# Mutating a minibinder against an Acetobacteraceae monooxygenase

The target was an antibiotic biosynthesis monooxygenase from Acetobacteraceae.

Target sequence: MSDLSTNILTIIAEIYIRPEHKDAILGAVAACVIASRLEPSNISYDCKRDQNDPKHLVFIEQWESLDALLIHEQTAHFLAMKETFTAGLERPLTVTLLEPCPRMA

Starting binder: NNDEKLSDEERLEVMEASFRAQVELALKEARKAGKPVDEAEAREELQFLIDEVRGLPSKDIRFLQPIDKKALKQALAEAQ

Co-folded model of the target and the binder:
Amino acid sequence: MSDLSTNILTIIAEIYIRPEHKDAILGAVAACVIASRLEPSNISYDCKRDQNDPKHLVFIEQWESLDALLIHEQTAHFLAMKETFTAGLERPLTVTLLEPCPRMA
Amino acid sequence: NNDEKLSDEERLEVMEASFRAQVELALKEARKAGKPVDEAEAREELQFLIDEVRGLPSKDIRFLQPIDKKALKQALAEAQ
């Protein structure tokens, strides 16, 4: 019997915005969130703000597969948002790929 | 001199047009793939978020995040 566990990919991505770039980044993030939710293989795509640090945004994403993520990374909305990160982040973007916790299965 | 600089409003308009184009392209791709989407809601949500980035008042509670909805409910209760 093959292991048919879900291949759903969960991603946490984090940015810290430079204040002088806030409007450009937040606008690009808004467009990217809405457009990403329209992608056929997106399960969910949210961006939340740290309650204790308004510069700190956290993306919480679920994709049907690694292929879905790779397609997402070539979209106009992703590339446009990524371009704003070049000068607009005070720290490098961080990305964490997650899997189900074994004890909670 | 003005010919060499965009005003803040002109810069925002260019950025907003780009954001709308990105969402319109994603809507086109969703239609092509047969994904059922509420296109009017996507456009309205984009406008809501653009207004929020500009600091304009938002009255459309459909798109408030859960924490903001809680804060609004508490403020209404306190005004009683």
């Amino acid at each position: 019997m093959s292991d048919l566990s879900t291949n759903i990919l969960t991603i946490i991505a984090e940015i810290y915005i430079r204040p002088e770039h806030k409007d450009a980044i937040l606008g690009a993030v808004a467009a990217c969130v809405i457009a990403s939710r329209l992608e056929p293989s997106n399960i969910s795509y949210d961006c939340k703000r740290d309650q204790n640090d308004p510069k700190h945004l956290v993306f919480i994403e679920q994709w049907e597969s690694l292929d879905a993520l790779l397609i997402h990374e070539q979209t106009a909305h992703f590339l446009a948002m990524k371009e704003t990160f070049t000068a607009g982040l005070e720290r490098p973007l961080t990305v964490t790929l997650l899997e189900p916790c074994p004890r909670m299965a | 001199n003005n010919d060499e600089k965009l005003s803040d409003e002109e810069r925002l308009e260019v950025m907003e047009a780009s954001f709308r184009a990105q969402v319109e392209l994603a809507l086109k791709e969703a239609r092509k793939a047969g994904k059922p989407v509420d296109e009017a809601e996507a456009r309205e949500e984009l406008q809501f978020l653009i207004d929020e980035v500009r600091g304009l008042p938002s009255k459309d509670i459909r798109f408030l995040q859960p924490i903001d909805k809680k804060a609004l409910k508490q403020a209404l209760a306190e005004a009683q």

All structures and outcomes here were computed predictions, and none was confirmed by experiment.

## The binder's first loop and third helix

The first variant, K35F, scored far below the starting design. In the binder's first loop, K35 had hydrogen-bonded to the backbone of target R37 and E39 while resting against L38. Phenylalanine's side chain cannot donate those bonds, which may explain why the model found no reliable placement for this binder.

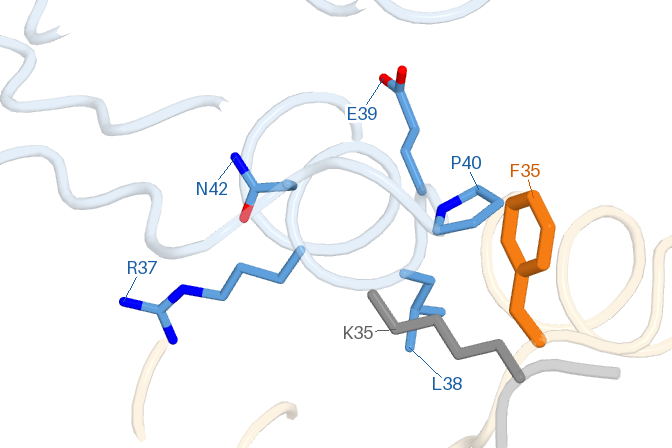
K35F beside target R37, L38, E39, P40 and N42, with the old side chain gray, the new one orange and target residues blue. Dashes in these pictures mark polar contacts in a single prediction; the text follows the consensus of the predictions, so the two can differ.

With D60S, in helix 3, computed binding went up sharply, and this variant became the incumbent. D60 had made no consistent target contact, whereas serine touched and hydrogen-bonded to target D23. Binder L56 also reached D23, although binder E45 lost its salt bridge to target R37. Removing a negative charge near an aspartate plausibly helped, perhaps more than the new bond did.

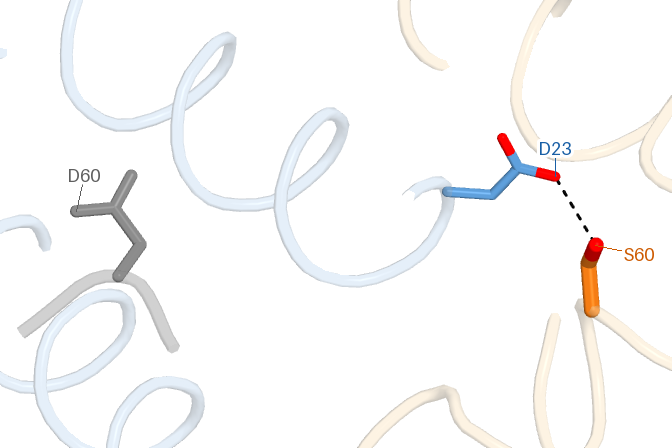
D60S and target D23, with the old binder laid onto the new pose.

K35I came out far behind the incumbent in the prediction. Besides bonding to the backbone, the lysine had lain along target L38, E39 and P40; with isoleucine, the complex became uncertain. Both an aromatic and a branched replacement had now fared badly, suggesting that this site needed lysine's reach and amino group.

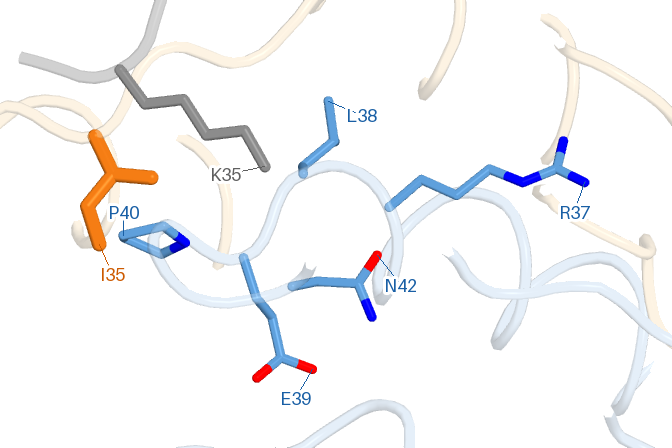
K35I laid onto the earlier design's pose, near target R37, L38, E39, P40 and N42.

## Along the target helix from D23 to L38

F19V, in helix 1, made the modelled interaction much weaker. The binder's ring had covered target G27, A28 and A31, small residues that leave room for a broad side chain. Valine kept G27 and A31, but the binder shifted and its L49 and L56 lost contacts. Valine was probably too small to hold the original spacing.

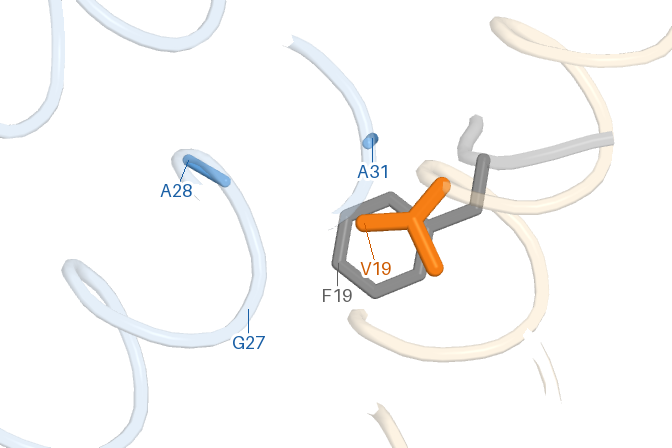
F19V opposite target G27, A28 and A31.

By the model, L46E was far less likely to bind. L46, in binder helix 2, had only grazed target I34, yet the glutamate variant had no dependable docking position. That light contact hardly explains the loss; a charge here may have disturbed the packing of the binder's own helices.

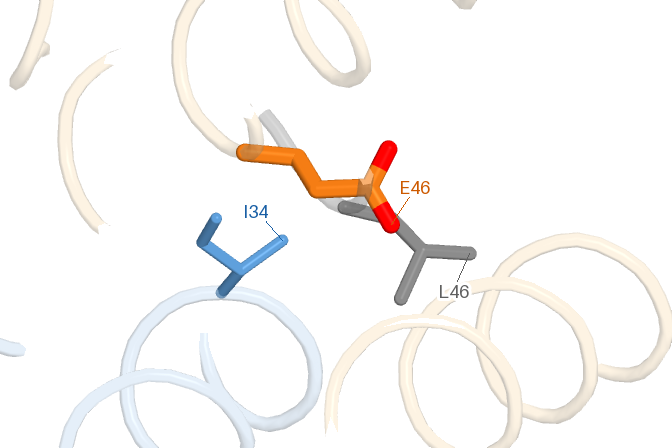
L46E near target I34.

L56M scored about level with the incumbent and was not kept. Either side chain leaned on target D23 from the binder's second loop, so methionine apparently did the same job as leucine.

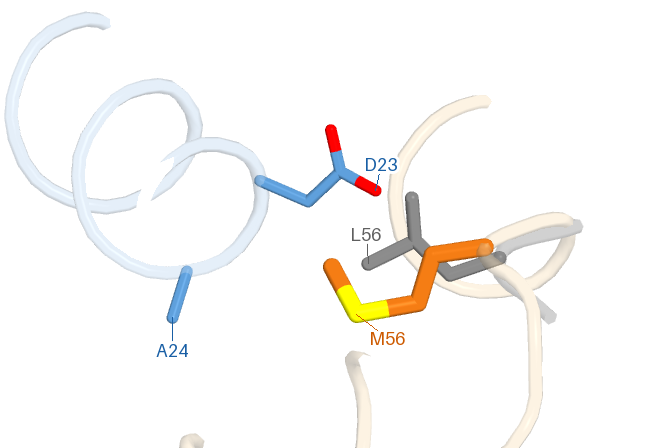
L56M beside target D23 and A24.

Computed binding hardly moved with L49I, leaving the incumbent in place. This helix 2 residue went from touching target A30 and A31 to touching G27 and A30, still a hydrophobic fit against small residues. Binder S60 lost its hydrogen bond to target D23 at no evident cost, a hint that the bond was dispensable.

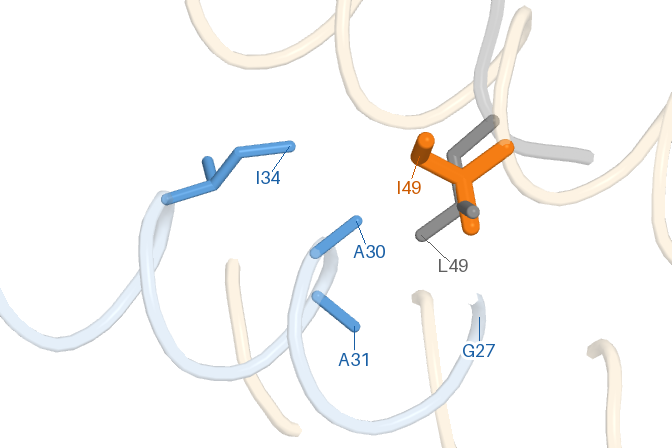
L49I facing target G27, A30, A31 and I34.

E29W came out about even in the prediction and was set aside. In binder helix 1, the glutamate had only brushed target P40, while tryptophan spread across E39, P40, I71 and T75. The contacts do not explain why this broader footprint brought no gain.

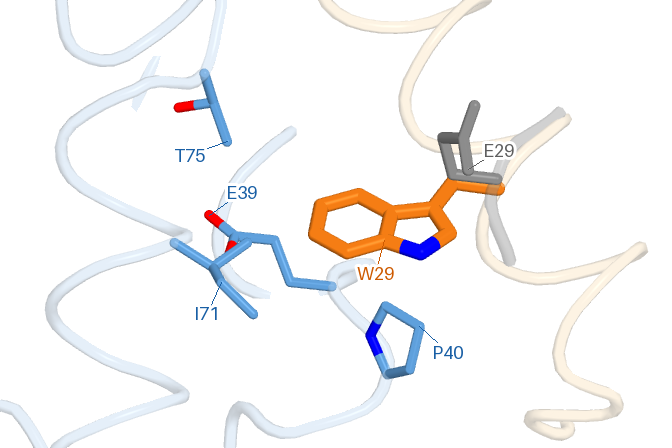
E29W with target E39, P40, I71 and T75.

The modelled interaction got far weaker with F19M. Methionine still met target G27 and A31, but the binder moved, and its L49 and L56 lost contacts just as they had with valine. A long, flexible hydrophobic chain seemed to be no substitute for a flat ring.

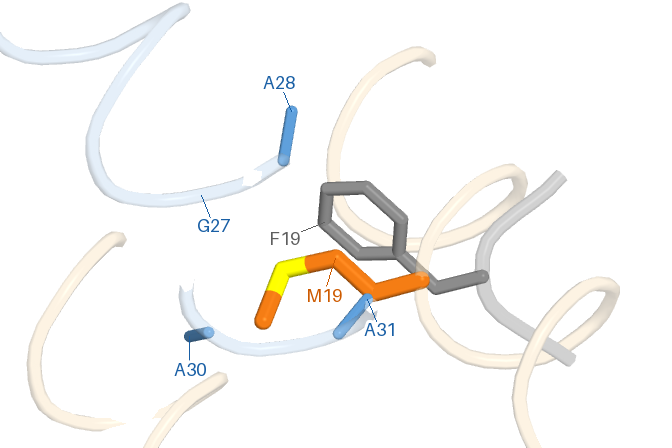
F19M opposite target G27, A28, A30 and A31.

F19Y left computed binding essentially unchanged, so phenylalanine stayed. Tyrosine covered target G27 and A31 without displacing the binder. All three replacements lost target A28, so that contact could not account for their different outcomes. The aromatic ring was the likelier requirement.

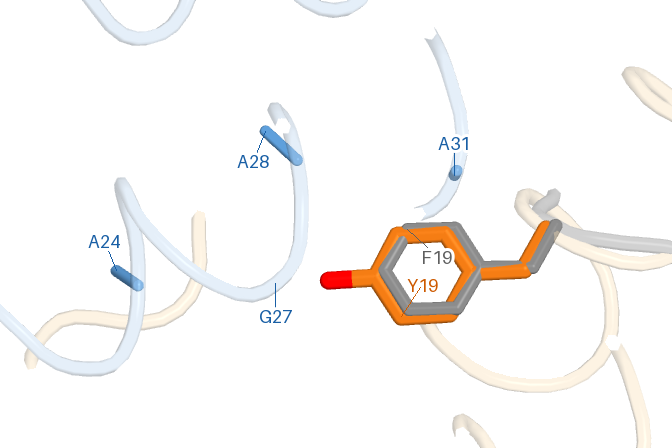
F19Y opposite target A24, G27, A28 and A31.

L49S scored far below the incumbent. Leucine had sat against target A30 and A31, but serine only skimmed A30 and I34, and binder F63 changed partners. The bond from binder S60 to target D23 disappeared too, but isoleucine had lost it harmlessly, which points to missing hydrophobic bulk as the cause.

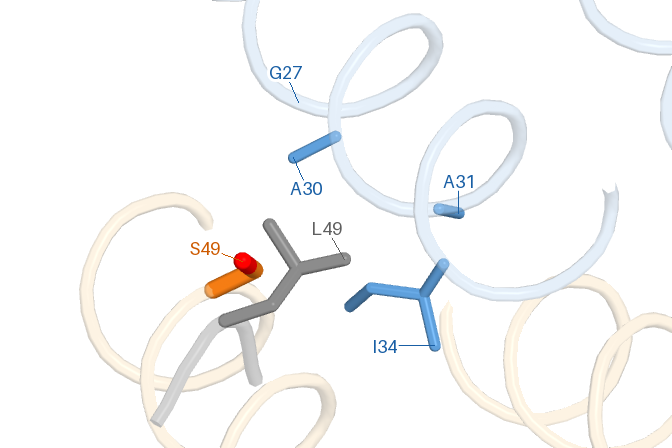
L49S facing target G27, A30, A31 and I34.

A26V sent computed binding steeply down. The alanine in binder helix 1 had nestled against target A35 and L38, and with valine the model could not settle on a bound arrangement. Probably there was no room for a branched side chain where the helices approached so closely.

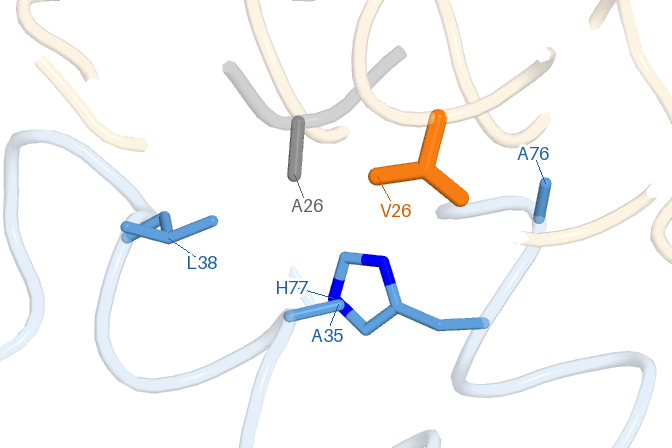
A26V laid onto the earlier design's pose, near target A35, L38, A76 and H77.

## The target helix from A76 to G88 and the periphery

Q22R fell far behind in the prediction. The glutamine in binder helix 1 had touched target H77; arginine kept that contact and added A76, while binder Q65 lost target T84. These changes do not readily explain so large a drop, though a longer, charged side chain may have been hard to accommodate.

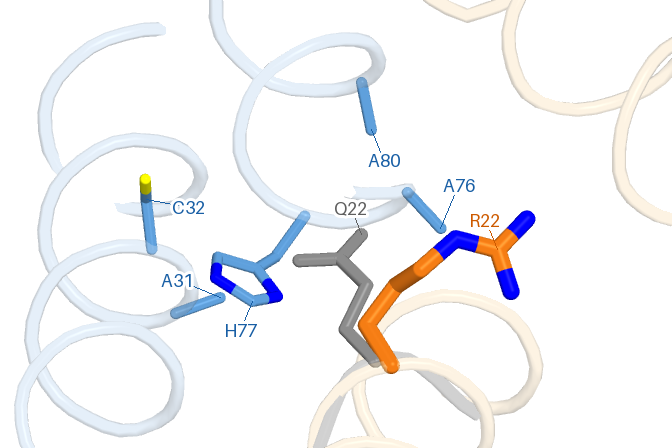
Q22R among target A31, C32, A76, H77 and A80.

D68M scored above the incumbent and replaced it, carrying D60S along. The aspartate in helix 3 had lacked a steady partner, whereas methionine lay against target A80, and binder F63 gained target A24 and T84. A nonpolar side chain presumably suited the alanine surface better than a charge. Binder S60 no longer touched target D23, again suggesting that the earlier gain came from removing D60.

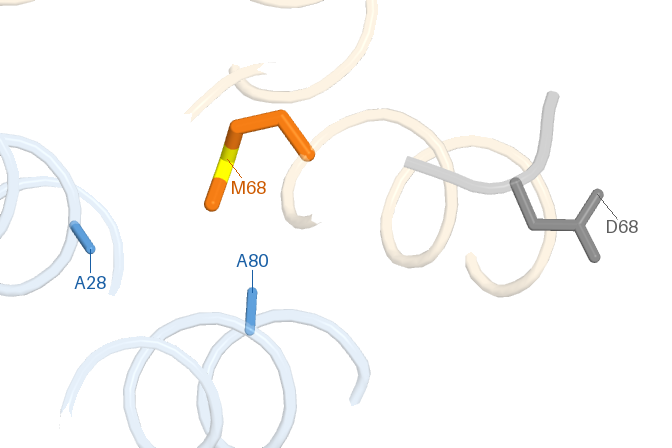
D68M with target A28 and A80, the old binder laid onto the new pose.

By the model, K32E was about as likely to bind as the new incumbent, and it was not adopted. Neither side chain at this helix 1 position made lasting contact with the target, which probably explains why reversing the charge mattered so little.

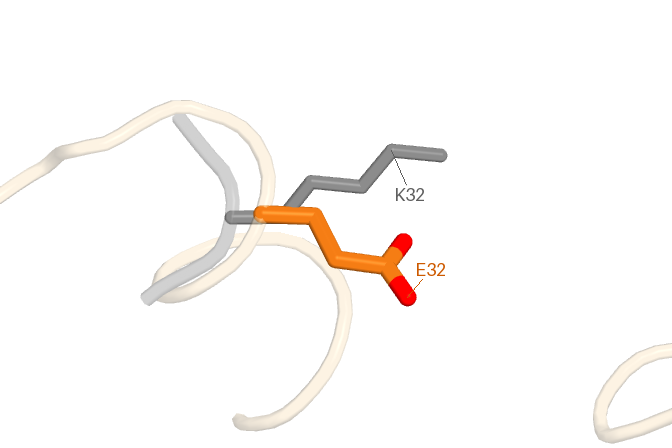
K32E, with no target residue close enough to be drawn.

F63E greatly weakened the modelled interaction. From binder helix 3, the ring had bridged target H21 and A24 on one side and T84 and A87 on the other. Glutamate yielded no trustworthy complex, plausibly because it removed that bridge and put a charge on a largely nonpolar patch.

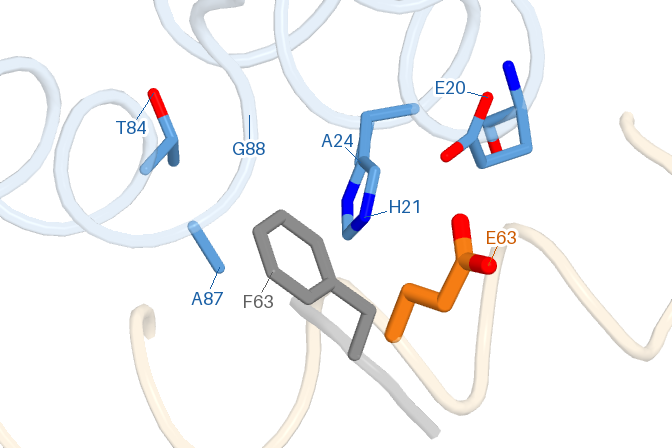
F63E among target E20, H21, A24, T84, A87 and G88.

## The interface as a whole

The best design was D60S+D68M, which scored far above the start and had a confidently predicted interface.

Final binder: NNDEKLSDEERLEVMEASFRAQVELALKEARKAGKPVDEAEAREELQFLIDEVRGLPSKSIRFLQPIMKKALKQALAEAQ

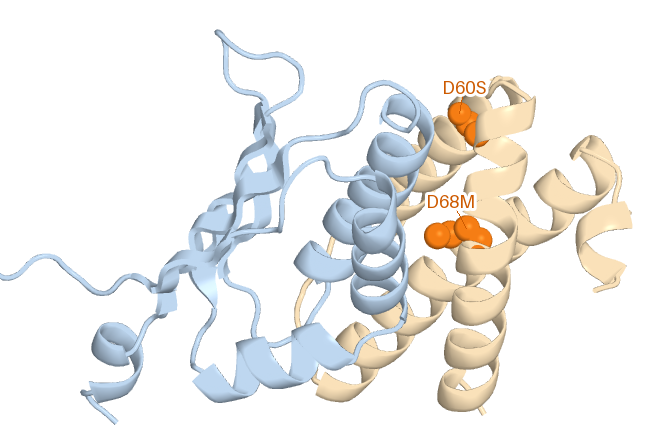
The whole final complex, with the target pale blue, the binder pale orange and the D60S+D68M side chains as orange spheres.

The predictions favored a binder that covered the small residues of the target's D23 to L38 helix with well-fitted hydrophobic side chains. On the binder, that meant an aromatic ring at 19, leucine or isoleucine at 49, and a small alanine at 26. They also favored lysine at 35, bonding to the target backbone where that helix ends, along with leucine at 46 and glutamine at 22. In binder helix 3, they preferred phenylalanine at 63, methionine at 68 against target A80, and neutral serine at 60 near target D23.

By the model, the things to avoid were acidic residues at binder positions 46, 60, 63 and 68, hydrophobic replacements at 35, nonaromatic ones at 19, serine at 49, valine at 26 and arginine at 22. The mutations tried at 29, 32 and 56 made little predicted difference, even when they enlarged the contact surface.